# Reading an antibody interface on a transcriptional regulator

The target, a transcriptional regulator from Actinomycetes (possibly one domain of it): MATDGFDPVIHPPPVLRICAFLEPVREEDFVALRDLLGTSDSTLNHQLETLAAAHYIDQWRFKRMGRNTVRIALSASGRRAFRAHLAALERLVEATPEQRSRNA

The starting antibody Fv: VH: QVQLVQSGAEVKKPGASVKVSCKASGYTFTDDKVHWVRQAPGQGLEWMGNIEFEDGYANYAEKFKNRVTMTRDTSISTAYMELSRLRSDDTAVYYCARTNGPLYKFYWGQGTLVTVSS VL: DIVMTQSPLSLPVTPGEPASISCRSSQNLLDLFGKINLEWYLQKPGQSPQLLIYKVSNRASGVPDRFSGSGSGTDFTLKISRVEAEDVGVYYCFQSEFKPGTFGQGTKVEIK

In silico complex, binder last:
Amino acid sequence: MATDGFDPVIHPPPVLRICAFLEPVREEDFVALRDLLGTSDSTLNHQLETLAAAHYIDQWRFKRMGRNTVRIALSASGRRAFRAHLAALERLVEATPEQRSRNA
Amino acid sequence: QVQLVQSGAEVKKPGASVKVSCKASGYTFTDDKVHWVRQAPGQGLEWMGNIEFEDGYANYAEKFKNRVTMTRDTSISTAYMELSRLRSDDTAVYYCARTNGPLYKFYWGQGTLVTVSS
Amino acid sequence: DIVMTQSPLSLPVTPGEPASISCRSSQNLLDLFGKINLEWYLQKPGQSPQLLIYKVSNRASGVPDRFSGSGSGTDFTLKISRVEAEDVGVYYCFQSEFKPGTFGQGTKVEIK
Repeated sequence: MATDGFDPVIHPPPVLRICAFLEPVREEDFVALRDLLGTSDSTLNHQLETLAAAHYIDQWRFKRMGRNTVRIALSASGRRAFRAHLAALERLVEATPEQRSRNA
Repeated sequence: QVQLVQSGAEVKKPGASVKVSCKASGYTFTDDKVHWVRQAPGQGLEWMGNIEFEDGYANYAEKFKNRVTMTRDTSISTAYMELSRLRSDDTAVYYCARTNGPLYKFYWGQGTLVTVSS
Repeated sequence: DIVMTQSPLSLPVTPGEPASISCRSSQNLLDLFGKINLEWYLQKPGQSPQLLIYKVSNRASGVPDRFSGSGSGTDFTLKISRVEAEDVGVYYCFQSEFKPGTFGQGTKVEIK
């Protein structure tokens, strides 16, 4: 019960950070996301691939002024999964017994 | 079983607007994107845009972005496409297509003929 | 916009014989992960389009195994190993890697 909604695809810290950066926006440039995370193209690509395999992100390209741009967004299912995962973590922390009652 | 049922054929004059509906029955999608595709008489398929059914975010093809509005009503599993300032070359069959993202199940409506004539 | 060019545009076939349809994109369609979002649709006479193939080579549910897709980069092929009378109609390729998604012009397959 306390772990209902826990998502092992999202839980690894680098992937969790990606979801956290993507959740407040509709979409983001791959390059901007890479720079915000302070990571490499290869590392970010692998992390995004795990999200894509779970159908948690959409990616597409568009051409603007002769340049190809890669855009990333959490999909509808990805947003639901991320929010459910955060709720599950919160329930887990609140269910930690005795420790929470000692702070009265 | 899933069916997509579109609203009936329409005859419009140039300058008018049309709103086509697309209702899912049999079962509610959770990860739906609803695409709108049109086909002029004797011509091929043309993608117009899509809408994320859950949050209502729409993406439009540049050709249509100033004239099209895509909306949905989640309570009745219905998507809408409204095209304004109609011209005679907007005469076409308009299709909706809904996808269940992770399962690659694609469902097409029966099409709605919109005729624009004076 | 990405132009999808199909060849041939008209394909008369003899039942029981193989058929092949080509689709070429104006740009490489590899996505970030080395995958390609290319689809094939069939529109039978008087019907709505139906999905045959997604992601280049995967058959949609209920599609017979006589249909196969292949290709990479800019060049894609739909093959029908033995054409049946129910296979007549117009075949379209569709790319959704670039926004906007775009269809090819269609290939009309008919029994000669």

The site includes a target strand running from Ile57 to Lys63, a largely hydrophobic patch around Phe30, Leu48 and Ala52, and a basic area formed by Arg26, Arg79 and Arg80. Numbering is sequential along each chain. Antibody residues are marked heavy or light, and unmarked residues belong to the target.

All structures and binding effects here are computed, not measured in a laboratory. Each variant is built from and compared with the baseline, the best design up to that point.

## 1. Heavy 52 and light 32

Heavy Glu52 lies near the like-charged Asp58, while light Leu32 packs on Phe30 and Asn45. What follows from heavy p.Glu52Asp with light p.Leu32Gln?

Predicted affinity is much lower. Heavy Asp52 remains near Asp58, and light Gln32 hydrogen-bonds to Gln59 but loses Phe30 and the backbone bond to Asn45. An amide probably suits this hydrophobic spot poorly, though either edit could contribute.

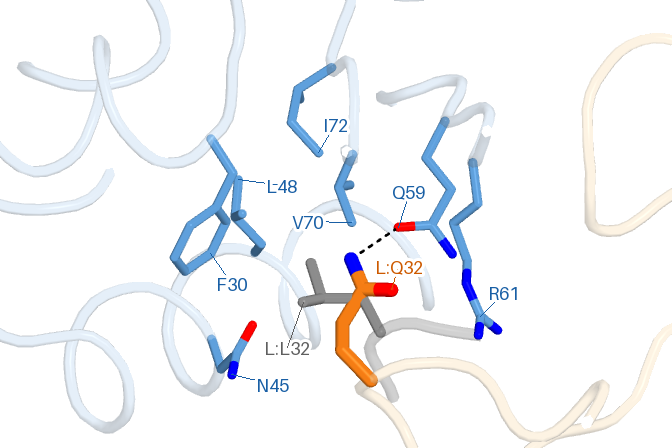
Light p.Leu32Gln near Phe30, Asn45 and Gln59, with the old side chain gray, the new one orange and target residues blue. In every panel, a dashed line is a polar contact in that particular model; the text follows the consensus of the predictions, so the two can differ.

## 2. Heavy 31 and light 31, 97 and 98

Heavy Asp31 pairs with Arg80, light Asp31 touches Gln59, light Glu97 pairs with Arg61, and light Phe98 rests on Arg61, Phe62 and Asn68. How does heavy p.Asp31Gly fare with light p.Asp31Ser, p.Glu97Tyr and p.Phe98Tyr?

The variant ranks far worse, and no reliable binding arrangement emerges. Removing acids that face arginines may hurt, but the edits cannot be separated.

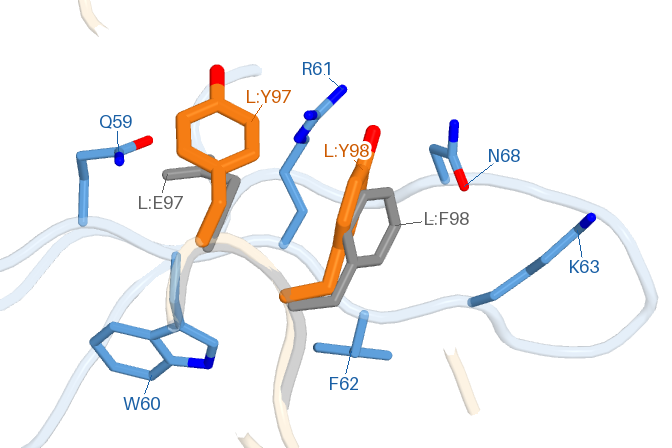
Light p.Glu97Tyr and p.Phe98Tyr, laid onto the baseline's pose beside Gln59, Arg61, Phe62 and Asn68.

## 3. Heavy 57 and light 32

Heavy Tyr57 lies against Arg26, and light Leu32 against Phe30 and Asn45. What do heavy p.Tyr57Glu and light p.Leu32His do?

The antibody is predicted to bind far more weakly. Its placement becomes uncertain, so new contacts cannot be read. Both edits make a packing side chain more polar, which may be the cost.

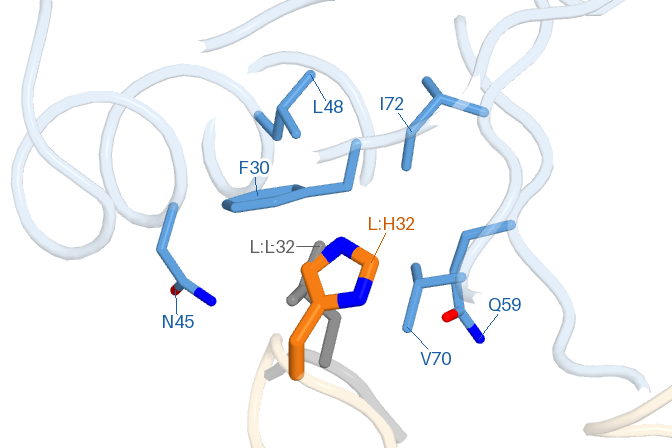
Light p.Leu32His, laid onto the baseline's pose near Phe30, Asn45 and Leu48.

## 4. Heavy 57 and light 28

Heavy Tyr57 packs on Arg26, and the backbone of light Asn28 hydrogen-bonds to Arg61. Where does heavy p.Tyr57Gln with light p.Asn28Trp rank?

It ranks far lower, without a dependable model of the complex. Losing an aromatic face against arginine could matter, as could the added bulk in light CDR1.

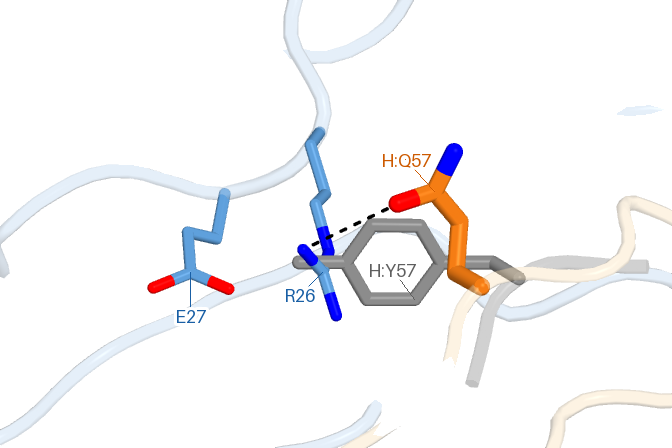
Heavy p.Tyr57Gln beside Arg26 and Glu27.

## 5. Heavy 30

Heavy Thr30, in CDR1, has no stable contact with the target. What is the effect of heavy p.Thr30Glu?

Predicted affinity is essentially unchanged, and the edit is not kept. The glutamate finds no steady partner either, which probably explains the result.

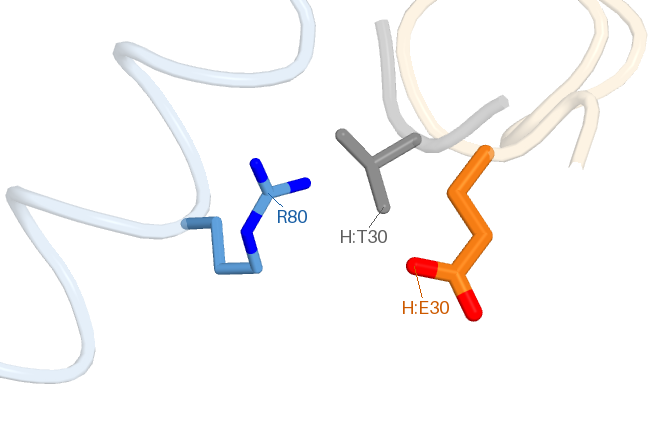
Heavy p.Thr30Glu, shown with Arg80.

## 6. Light 98

Light Phe98, in CDR3, packs on Arg61, Phe62 and Asn68. How does light p.Phe98Asp compare?

This edit is expected to reduce affinity. The aspartate forms a salt bridge with Arg61 but no longer reaches Phe62 or Asn68. An exposed charge pair apparently cannot replace the broad packing of a ring.

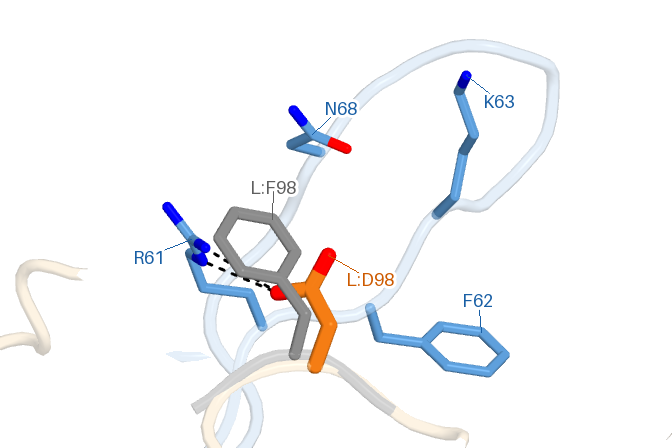
Light p.Phe98Asp beside Arg61, Phe62 and Asn68.

## 7. Heavy 57 and 102, light 33 and 98

Heavy Tyr57 touches Arg26 and heavy Pro102 touches His55. Light Phe33 covers Leu48, Glu49 and Ala52, and light Phe98 covers Arg61, Phe62 and Asn68. What happens with heavy p.Tyr57Phe and p.Pro102Tyr plus light p.Phe33Tyr and p.Phe98Gln?

The combination ranks much worse and cannot be placed reliably on the target. Losing the ring at light 98 fits variant 6, although the other edits may matter as much.

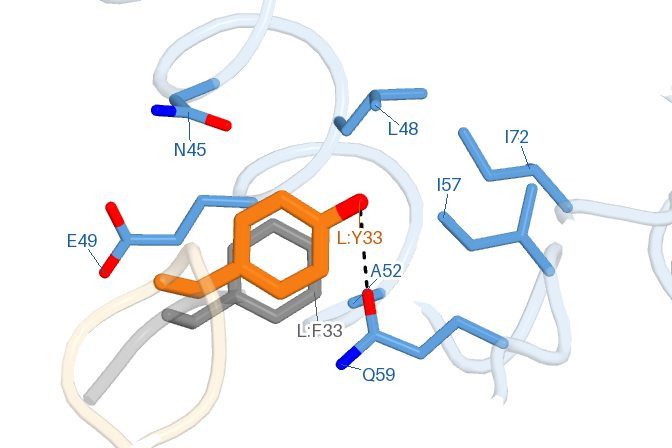
Light p.Phe33Tyr near Leu48, Glu49 and Ala52.

## 8. Light 99

Light Lys99 packs on Trp60, and its backbone pairs with that of Arg61. What does light p.Lys99Arg do?

Predicted affinity is higher, and this variant becomes the baseline. The arginine keeps the same contacts, while the backbone of light Leu32 gains a hydrogen bond to Gln59. A flat guanidinium group may lie better against the tryptophan ring, though the contacts alone do not settle the reason.

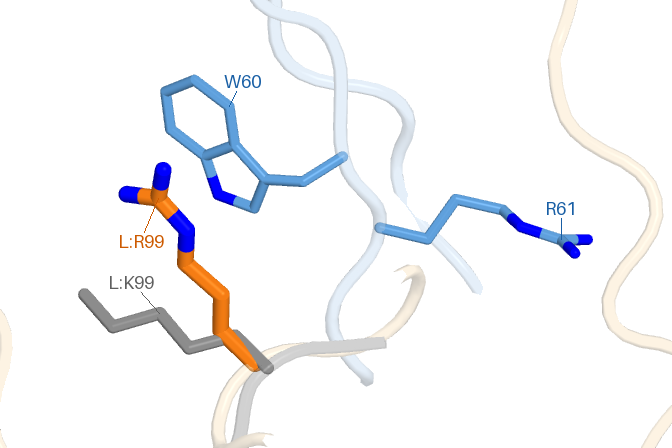
Light p.Lys99Arg beside Trp60 and Arg61.

## 9. Heavy 57 and light 98

Heavy Tyr57 rests on Arg26, and light Phe98 now touches Arg61 and Asn68. How do heavy p.Tyr57Trp and light p.Phe98Trp fare together?

The variant is predicted to bind more tightly, and both edits enter the baseline. Heavy Trp57 spans Arg26 and Arg79, and light Trp98 adds Phe62 to its neighbors. Arg26 trades its salt bridge with heavy Asp55 for a hydrogen bond to the heavy Ala58 backbone. Larger rings plausibly cover these arginine-rich surfaces better, but neither edit is tested alone.

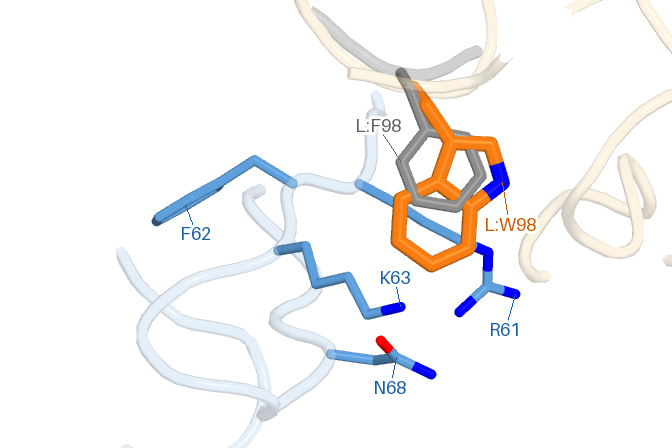
Light p.Phe98Trp beside Arg61, Phe62 and Asn68.

## 10. Heavy 30

In this baseline, the backbone of heavy Thr30 hydrogen-bonds to Arg80. What does heavy p.Thr30Glu do in this setting?

It ranks about the same and is not retained. The glutamate packs on Arg80 and forms a salt bridge in place of the backbone bond. Exchanging one polar contact for another seems to bring little.

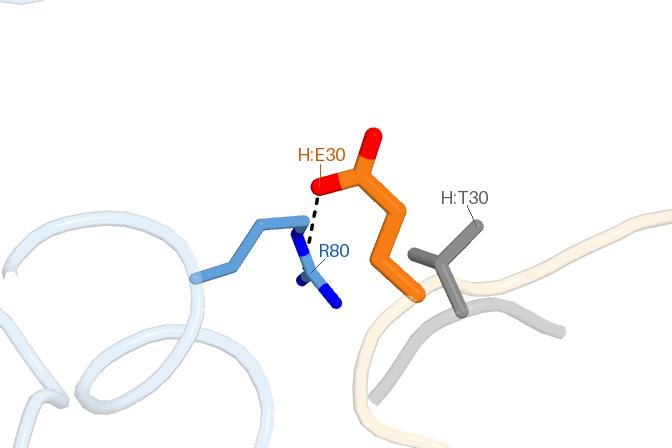
Heavy p.Thr30Glu beside Arg80.

## 11. Heavy 55 and 59, light 33 and 97

Heavy Asp55 grazes Ala76 and Arg79, and heavy Asn59 hydrogen-bonds to Arg26. Light Phe33 covers Leu48, Glu49, Ala52 and Ile57, while light Glu97 engages Gln59 and Arg61. What comes of heavy p.Asp55Asn and p.Asn59Ser with light p.Phe33Met and p.Glu97Asp?

Predicted affinity is far lower. The heavy-chain contacts change little, but light Met33 packs only on Glu49, light Asp97 keeps only its backbone bond to Arg61, and light Leu32 loses Asn45. The light-chain losses are the likelier cause, particularly the uncovered hydrophobic patch.

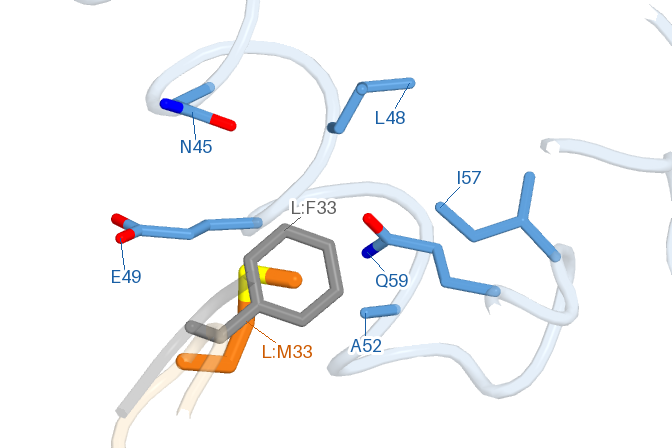
Light p.Phe33Met near Leu48, Glu49, Ala52 and Ile57.

## 12. Heavy 54 and 102, light 30 and 97

Heavy Glu54 touches Ala76 and pairs with Arg80, and heavy Pro102 meets His55. Light Leu30 bonds to Arg61 through its backbone, and light Glu97 engages Gln59 and Arg61. How do heavy p.Glu54Trp and p.Pro102Leu perform with light p.Leu30Tyr and p.Glu97Leu?

The ranking hardly moves, so the baseline stands. Heavy Trp54 packs on Ala76 and Arg79, and heavy Leu102 on His55. Light Tyr30 and light Leu97 keep their backbone bonds to Arg61, with the leucine also packing against it. The original glutamates' salt bridges appear replaceable, although gains may be masking losses.

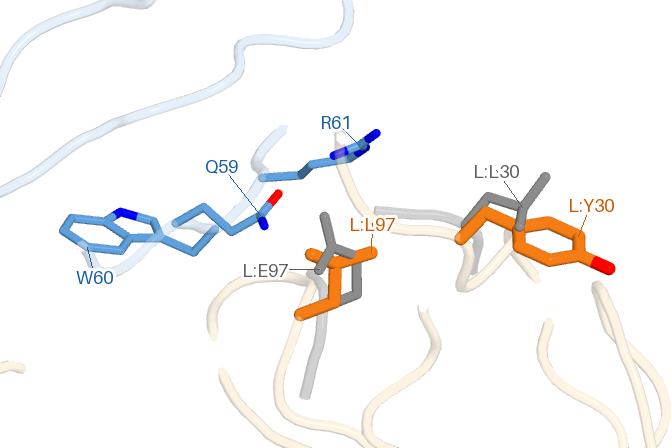
Light p.Glu97Leu and p.Leu30Tyr beside Gln59, Trp60 and Arg61.

## 13. Heavy 31 and 33, light 98 and 99

Heavy Asp31 brushes the surface around Ser77, and heavy Lys33 pairs with Asp58. Light Trp98 lies on Arg61, Phe62 and Asn68, and light Arg99 on Trp60. What results from heavy p.Asp31Ser and p.Lys33Arg with light p.Trp98Tyr and p.Arg99Asn?

These edits are expected to reduce affinity sharply, and the complex has no well-defined arrangement. Shrinking both light CDR3 side chains may weaken the hold on the strand, but the heavy edits cannot be excluded.

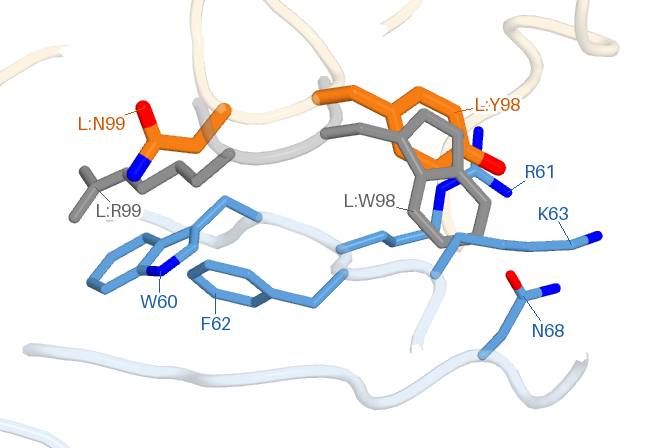
Light p.Trp98Tyr and p.Arg99Asn beside Trp60, Arg61, Phe62 and Asn68.

## 14. Heavy 30, 53, 55 and 106

Heavy Thr30 bonds to Arg80 through its backbone, and heavy Asp55 only skims Ala76 and Arg79. Heavy Phe53 and heavy Phe106 make no lasting target contact. How does the set of heavy p.Thr30Glu, p.Phe53Trp, p.Asp55Leu and p.Phe106Asn rank?

It ranks higher, and all four edits join the baseline. Heavy Leu55 packs on Ala76 and Arg79, heavy Glu30 pairs with Arg80, and heavy Asp31 gains a hydrogen bond to the Ser77 backbone. Heavy Trp53 and heavy Asn106 still lack steady target partners. Since heavy p.Thr30Glu alone changes little, the leucine's nonpolar packing is a plausible contributor, though it is not isolated.

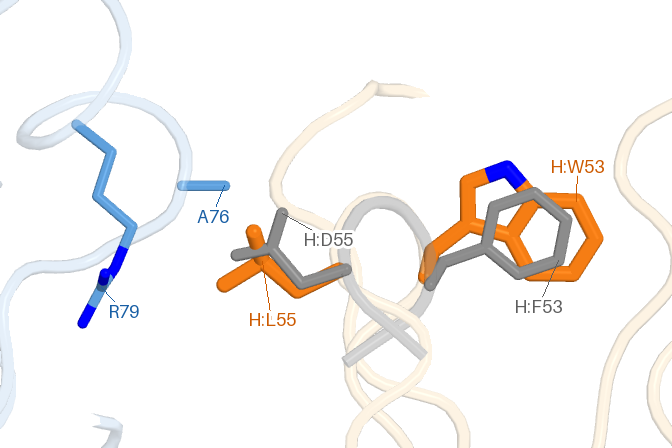
Heavy p.Asp55Leu and p.Phe53Trp, shown with Ala76 and Arg79.

## 15. Heavy 101

Heavy Gly101, in CDR3, makes no consistent target contact. What does heavy p.Gly101Pro do?

Predicted affinity stays level, and the glycine remains. The proline also stays clear of the target. Elsewhere, heavy Glu30 gains packing on Ala76 and heavy Glu54 loses its salt bridge to Arg80. Any stiffening of the loop seems to offer no net benefit.

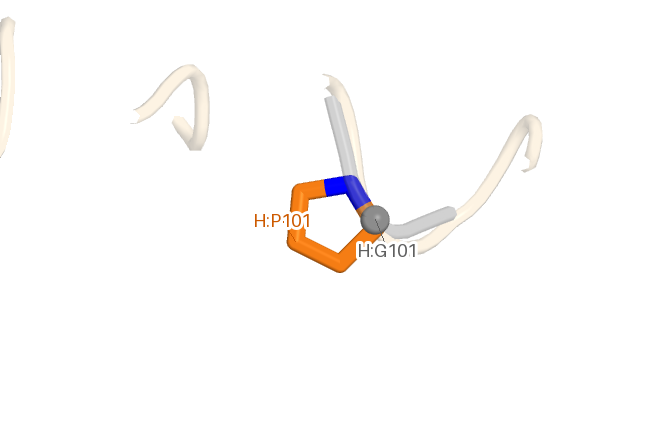
Heavy p.Gly101Pro, with no target residue close enough to draw.

## 16. Light 32

Light Leu32 now packs on Phe30, Gln59 and Val70, and its backbone hydrogen-bonds to Asn45 and Gln59. How does light p.Leu32Tyr compare?

The variant is predicted to bind more weakly. The tyrosine packs on Phe30, Asn45 and Val70, but the backbone bonds disappear. Its bulk may displace the loop. Together with the glutamine and histidine variants, this suggests a preference for a compact, nonpolar side chain.

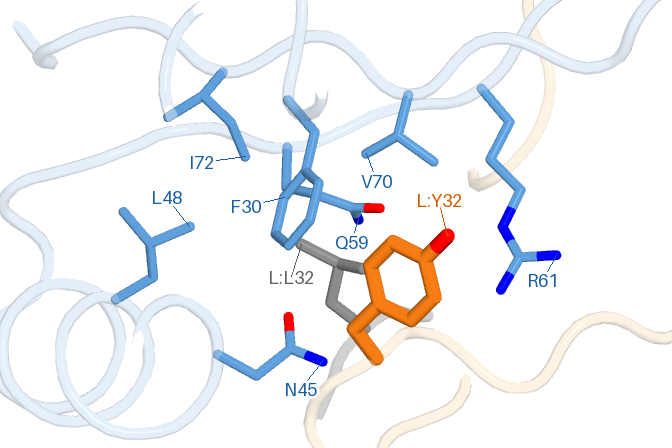
Light p.Leu32Tyr among Phe30, Asn45, Gln59 and Val70.

## 17. Heavy 59

Heavy Asn59 hydrogen-bonds to Arg26. What is the effect of heavy p.Asn59Ala?

The ranking is much the same, and the edit is not adopted. The alanine loses the bond and makes only glancing contact with Arg26, suggesting that the bond contributes little.

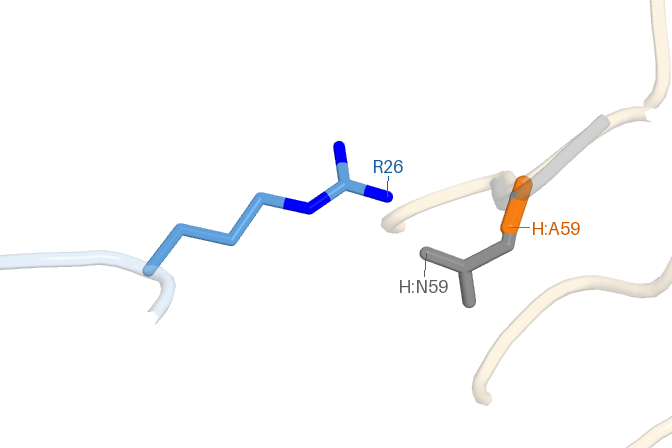
Heavy p.Asn59Ala beside Arg26.

## The resulting design

Variant 14 is the best overall and ranks far above the start, with a confidently modelled interface. It carries heavy p.Thr30Glu, p.Phe53Trp, p.Asp55Leu, p.Tyr57Trp and p.Phe106Asn, plus light p.Phe98Trp and p.Lys99Arg.

Its sequence: VH: QVQLVQSGAEVKKPGASVKVSCKASGYTFEDDKVHWVRQAPGQGLEWMGNIEWELGWANYAEKFKNRVTMTRDTSISTAYMELSRLRSDDTAVYYCARTNGPLYKNYWGQGTLVTVSS VL: DIVMTQSPLSLPVTPGEPASISCRSSQNLLDLFGKINLEWYLQKPGQSPQLLIYKVSNRASGVPDRFSGSGSGTDFTLKISRVEAEDVGVYYCFQSEWRPGTFGQGTKVEIK

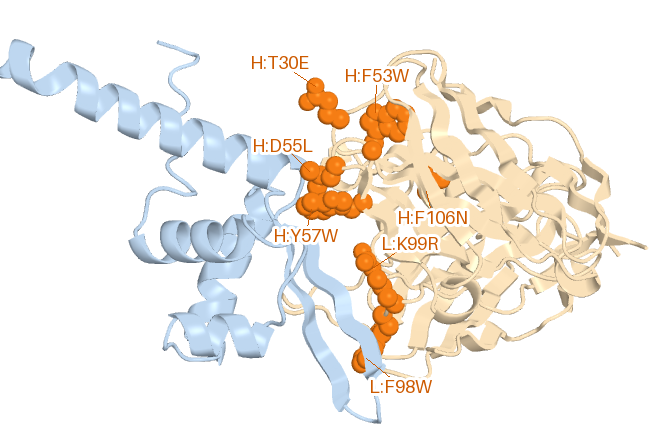
The whole final complex, with the target pale blue, the binder pale orange and side chains that differ from the start as orange spheres.

## What this target wants

The predictions favor a light chain that holds the target strand through backbone hydrogen bonds to Arg61, made from light 30, 97 and 99. Beside these, they favor a large aromatic at light 98 over Arg61 and Phe62, and arginine at light 99 against Trp60. The hydrophobic patch appears best served by leucine at light 32 and phenylalanine at light 33.

On the heavy chain, the favored design sets tryptophan at 57 against Arg26 and Arg79, and leucine at 55 against Ala76 and Arg79, though both arrive with other edits. It also keeps heavy Lys33 paired with Asp58 and acids near Arg80. Heavy 30, 59 and 101 tolerate the edits tried there alone.

The predictions argue against polar or bulky residues at light 32 and, less certainly, against giving up the rings at light 33 and heavy 57. Above all, they discourage trading broad packing for a salt bridge, as aspartate does at light 98.